Client: The target is an ABM domain-containing protein from Rhodobacterales, possibly just one domain of it: MDVLVVTGVIEVAPEDAETFRVAAARAAKATRSDDEGCLLYAFYEDVEKPGTFRVYEEWRDEEALAAHARAPHMDTFRNALSDVEILRREIGKHDGMNPRGLTD

The starting binder is a nanobody: QVQLVESGGGLVQPGGSLRLSCAASRSLSSDSYMGWYRQAPGKERESVASHSYKGSAYYADSVKGRFTISRDNAKNTVYLQMNSLKPEDTAVYYCTTFSVVDVFASWGQGTQVTVSS

Where does it sit?

Consultant: Its CDR3 lies between target helices bearing A69, F77, R78 and L81 and strands bearing V6, I10, F43 and R89. CDR1 and CDR2 meet target R70. Numbering is sequential along each chain. Every structure and binding outcome here is a computational prediction, not a measurement.

Client: The first trial changes Y to E at position 58, in CDR2, where the ring rests against target R70. What happens?

Consultant: Predicted affinity is essentially unchanged. E58 only grazes R70, while binder R45 gains a hydrogen bond to target N79. The ring seems dispensable, and the start remains the current lead.

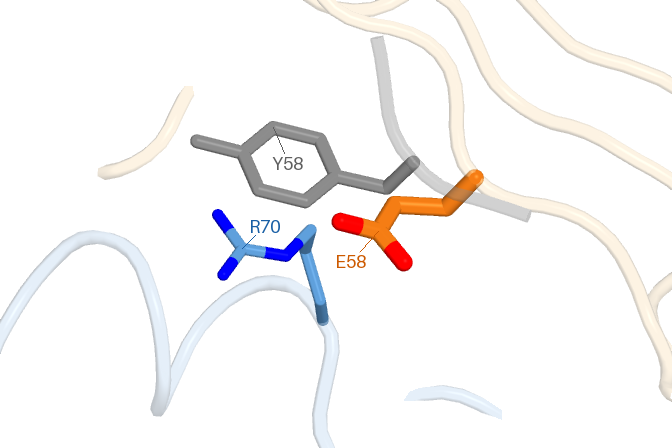
Y to E at position 58 beside target R70, with the old side chain gray, the new one orange and target residues blue. Here and below, any dashes link polar atoms that lie close in one sampled model; a bond that most other predictions lack is treated as absent in the text.

Client: What about V to F at position 101 with V to W at position 103? In CDR3, V101 touches target V6, I91 and K93, and V103 touches F43 and F77.

Consultant: The calculation disfavors the pair and yields no reliable pose. Either large ring could crowd a space that suits valine.

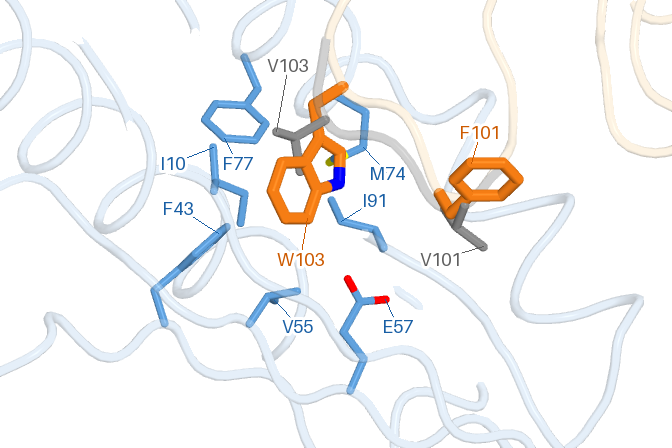
V to F at position 101 and V to W at position 103, near target F43, F77 and I91.

Client: Next come S to R at position 99 and A to F at position 105. S99 skims target A69 and R78, and A105 lies against R78.

Consultant: Predicted affinity falls, and the placement becomes uncertain. Added bulk or a positive charge near R78 may be responsible.

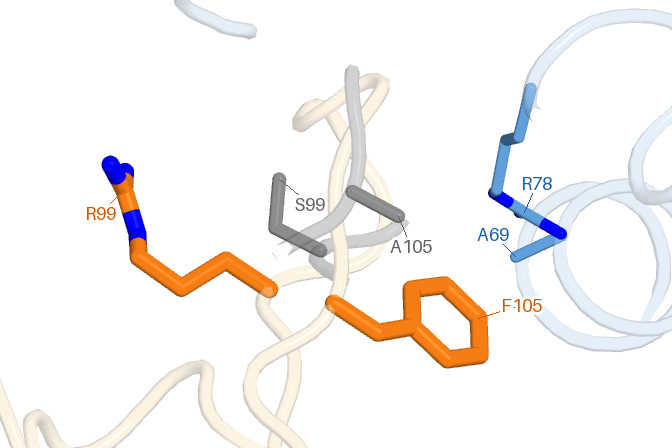
S to R at position 99 and A to F at position 105, near target A69 and R78.

Client: And Y to P at position 58 with F to Q at position 98? Those rings contact target R70, and A69 and R78, respectively.

Consultant: This pair is strongly disfavored by the calculation, with no dependable pose. Proline could distort CDR2, and glutamine gives up a flat nonpolar face, but their effects cannot be separated.

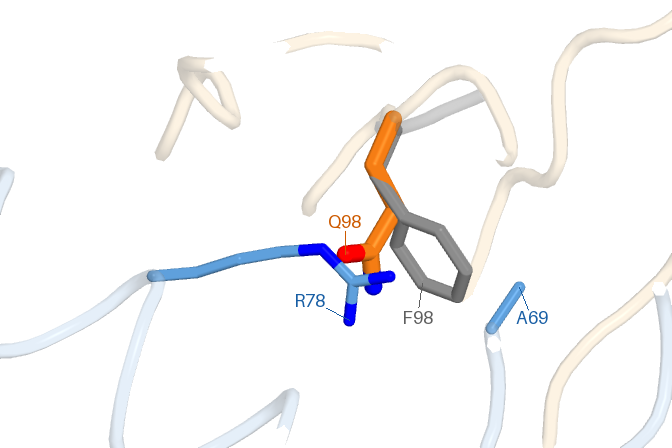
F to Q at position 98, overlaid on the earlier pose near target A69 and R78.

Client: In CDR1, Y33 leans on target R70 and hydrogen-bonds to it. How does Y to G at position 33 fare?

Consultant: It is expected to reduce affinity, and no clear pose emerges. Glycine has no side chain to supply either interaction.

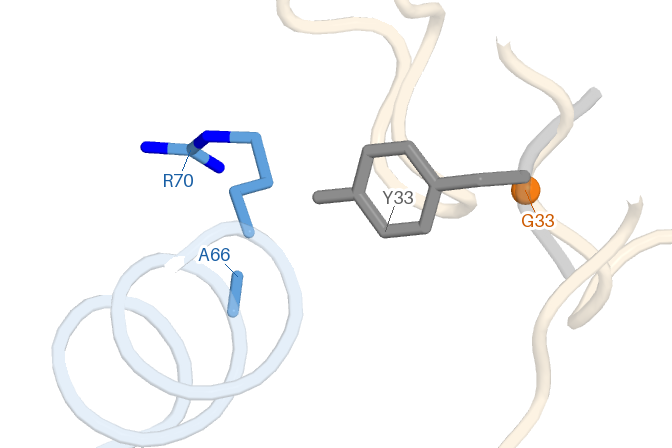
Y to G at position 33, overlaid on the earlier pose near target A66 and R70.

Client: Consider D to W at position 102 with F to M at position 104. D102 forms a salt bridge with target R89, and F104 nestles among I10, F20, L81, I86 and R89.

Consultant: The modelled interface deteriorates, leaving the pose unresolved. Losing the charge pair, the pocket-filling ring or both could explain it.

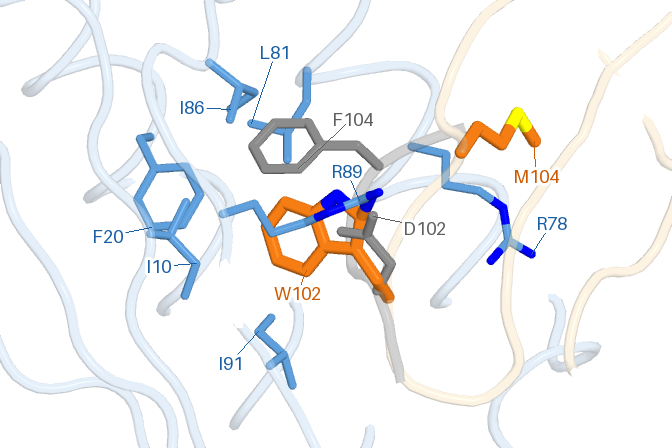
D to W at position 102 and F to M at position 104, near target I10, F20, L81 and R89.

Client: What of V to T at position 101 alone, against target V6, I91 and K93?

Consultant: Predicted affinity falls sharply, without a trustworthy pose. Threonine is shaped much like valine, so its hydroxyl probably suits this largely nonpolar patch poorly.

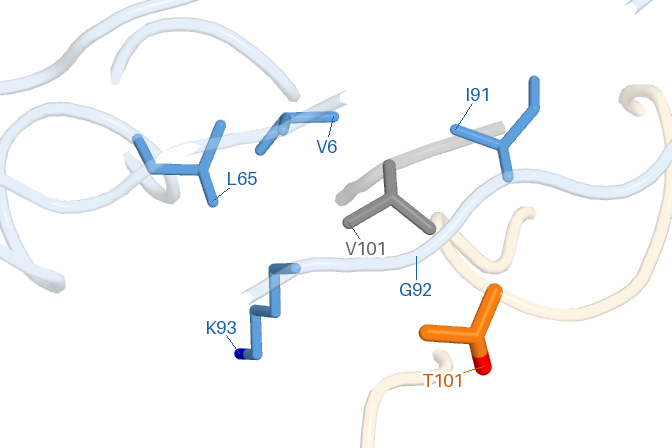
V to T at position 101, overlaid on the earlier pose near target V6, I91 and K93.

Client: Now take Y to H at position 33 with S to T at position 50. Y33 holds target R70, which S50 in CDR2 only brushes.

Consultant: The calculation heavily disfavors them and cannot settle the binder's placement. Histidine may lack tyrosine's reach, though threonine could contribute too.

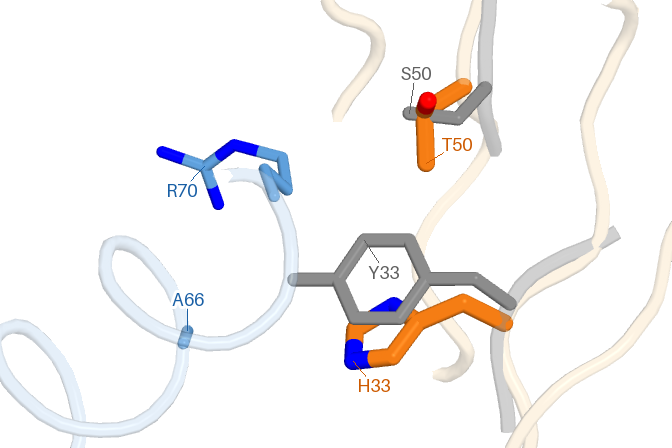
Y to H at position 33 and S to T at position 50, overlaid on the earlier pose near target A66 and R70.

Client: How about Y to I at position 58, against target R70, with V to T at position 100, against L65, A66 and A69?

Consultant: Predicted affinity rises, and this becomes the current lead. I58 still meets R70, and T100 keeps L65 and A69. Binder R45 gains packing and a backbone hydrogen bond with target N79, and S50 gains a backbone hydrogen bond with R70. Y33 loses its hydrogen bond, and F98 leaves A69. A small resettling may explain the gain, but neither edit can be credited alone.

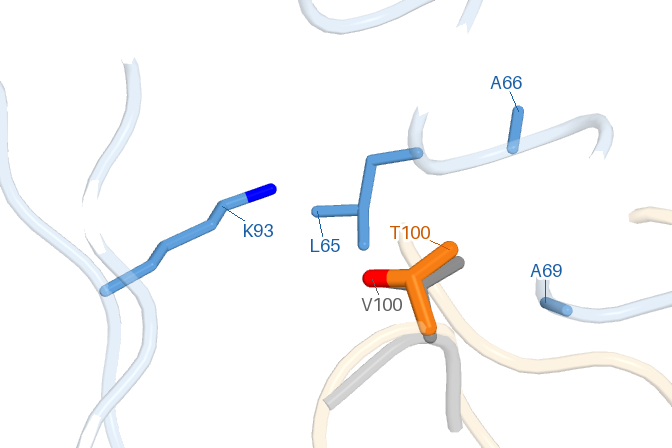
V to T at position 100, near target L65, A66 and A69.

Client: With S50 now hydrogen-bonded to target R70, what does S to Q at position 50 do?

Consultant: The modelled interface improves, so the current lead takes on this edit. Q50 has no stable target contact, suggesting an indirect effect. Y33 regains its hydrogen bond to R70, binder Y37 adds one to target R78, and T100 reaches A66. Meanwhile binder S56 loses its bonds to R70, and V101 leaves V6.

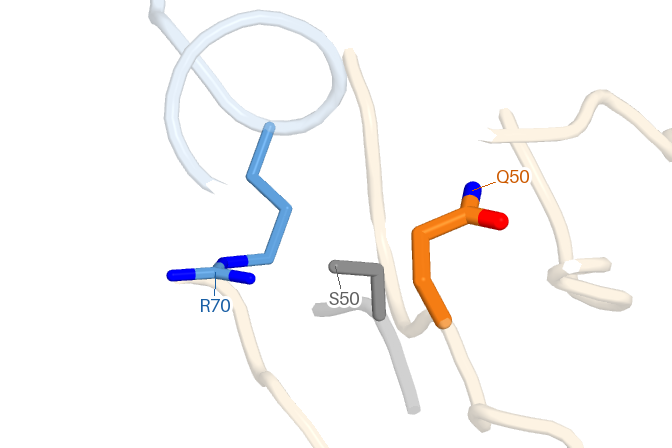
S to Q at position 50, near target R70.

Client: In the current lead, V103 touches target A69 and M74, with a backbone hydrogen bond to R78. What follows from V to Y at position 103?

Consultant: Predicted affinity falls steeply. Y103 contacts target F43, M74 and F77 and hydrogen-bonds to E57, but binder F104 loses contact with F43, and both F104 and S106 lose hydrogen bonds to R89. The larger ring probably displaces its loop neighbors.

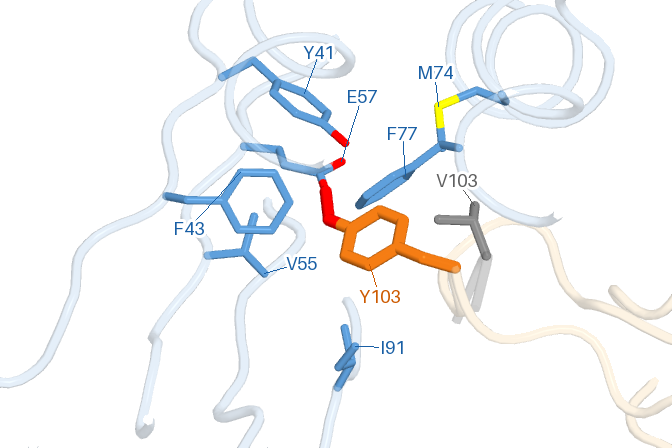
V to Y at position 103, near target F43, E57, M74 and F77.

Client: And F to Q at position 98 with V to D at position 103? F98 meets target A69 and R78, and V103 meets A69, M74 and R78.

Consultant: Together they are expected to reduce affinity greatly, and no credible pose appears. Both replace nonpolar side chains with polar ones, and burying aspartate could be especially costly.

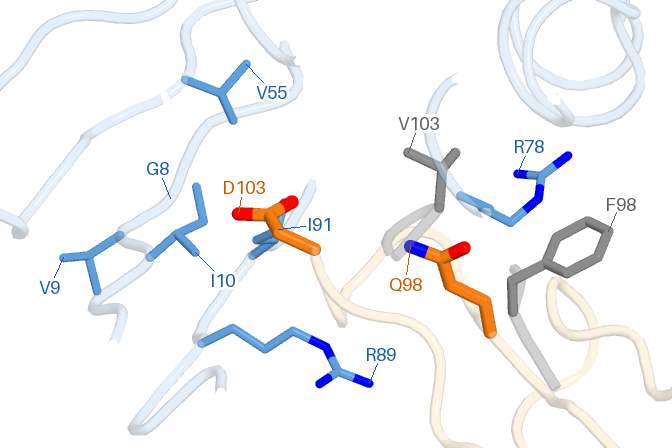
F to Q at position 98 and V to D at position 103, overlaid on the earlier pose near target I10, R78 and R89.

Client: What about Y to R at position 33, where tyrosine again rests on and hydrogen-bonds to target R70?

Consultant: The modelled interface deteriorates badly, with no reliable placement. Arginine may repel R70 and, like glycine and histidine, cannot reproduce tyrosine's ring and hydroxyl.

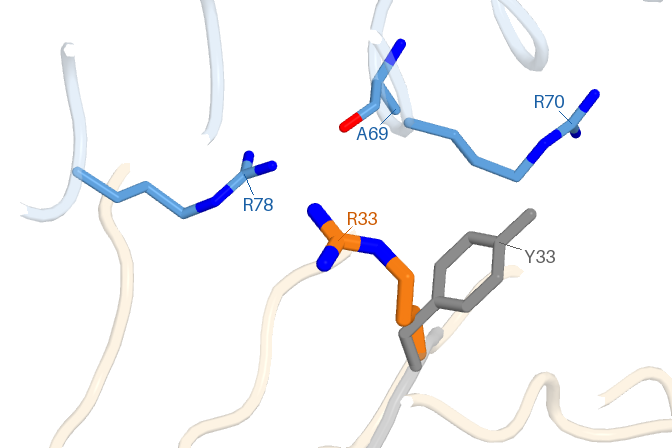
Y to R at position 33, overlaid on the earlier pose near target A69, R70 and R78.

Client: Does F to I at position 98 alone change the picture at target A69 and R78?

Consultant: It is strongly disfavored by the calculation, and the pose is uncertain. Being nonpolar appears insufficient. A flat ring against arginine probably matters, which also fits both trials with glutamine here.

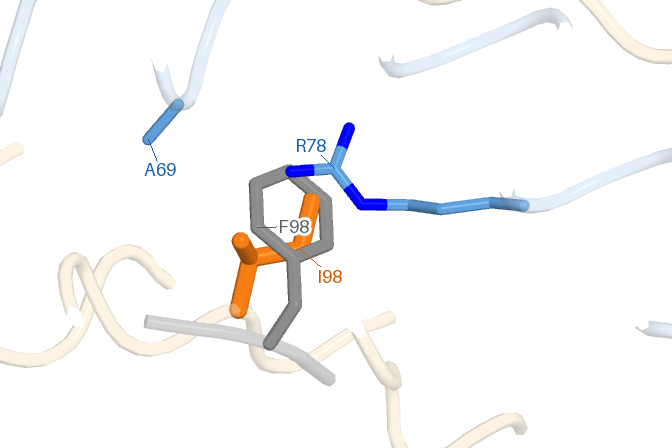
F to I at position 98, near target A69 and R78.

Client: Next are A to G at position 57 and I to Y at position 58. A57 has no lasting target contact, and I58 touches R70.

Consultant: The pair is expected to enhance affinity and enters the current lead. G57 stays clear of the target, while the restored Y58 lies against R70. V101 regains V6 but leaves I91 and G92, and V103 trades A69 for F77. Glycine's flexibility or the returning ring might help, though the contacts single out neither.

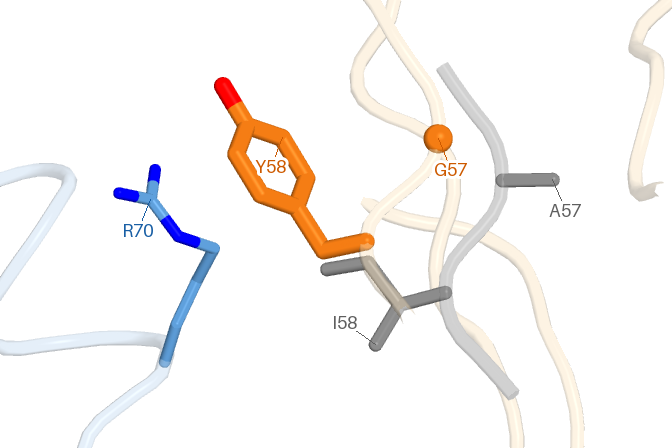
A to G at position 57 and I to Y at position 58, near target R70.

Client: What happens with F to E at position 104, among target I10, F20, L81, I86 and R89?

Consultant: Predicted affinity plunges, and no convincing pose remains. Even with R89 nearby, this oily pocket probably needs a ring, which neither glutamate nor the earlier methionine offers.

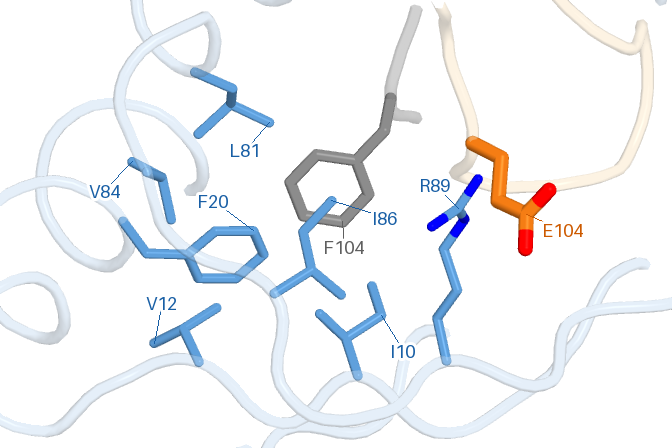
F to E at position 104, overlaid on the earlier pose near target I10, F20, L81, I86 and R89.

Client: And D to G at position 31, in CDR1, where aspartate just grazes target K93?

Consultant: The calculation strongly disfavors it. G31 makes no consistent contact and the binder shifts, with T100 losing target A66 and framework W107 losing R78 and S82. Aspartate may support the loop's shape or attract K93, but so faint a contact hardly explains the drop.

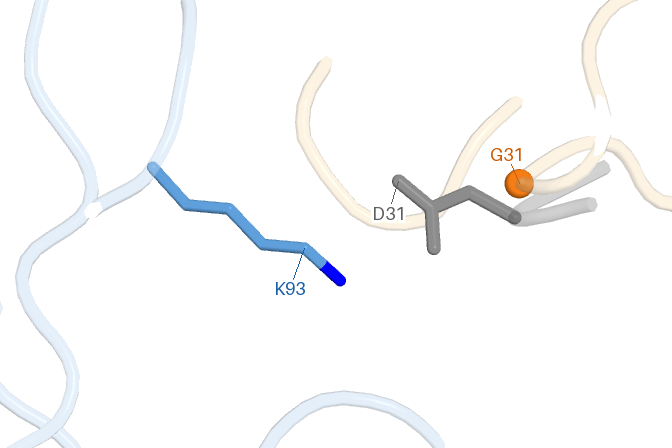
D to G at position 31, near target K93.

Client: Which design is best overall?

Consultant: The current lead, with S to Q at position 50, A to G at position 57 and V to T at position 100. Its predicted affinity is far above the start's, and its modelled interface carries moderate confidence.

Its sequence is: QVQLVESGGGLVQPGGSLRLSCAASRSLSSDSYMGWYRQAPGKERESVAQHSYKGSGYYADSVKGRFTISRDNAKNTVYLQMNSLKPEDTAVYYCTTFSTVDVFASWGQGTQVTVSS

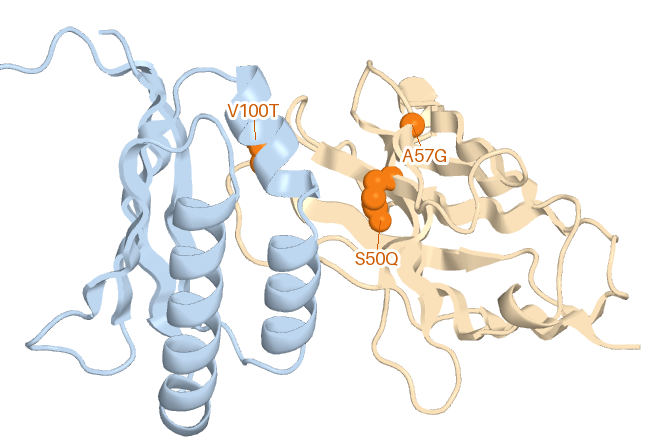
The final complex, with the target pale blue, the binder pale orange and side chains that differ from the start as orange spheres.

Client: What does this target want from a binder?

Consultant: The predictions favor binder F104 in the pocket around target I10, F20 and L81, F98 against A69 and R78, and Y33 holding R70. They favor compact, nonpolar valines at binder positions 101 and 103, with threonine accommodated at 100. The salt bridge from D102 to target R89 persists, though its value is never isolated. Framework residues contribute too: Y37 hydrogen-bonds to target D75 and R78, R45 to N79 and S82, and W107 rests on R78 and S82.

Binder position 58 tolerates some variety, and the predictions favor Q50 and D31 despite little direct contact. They argue against bulky rings at 103, polar groups at 101 or 104, glycine at 31, and giving up the aromatic side chains at 33, 98 and 104.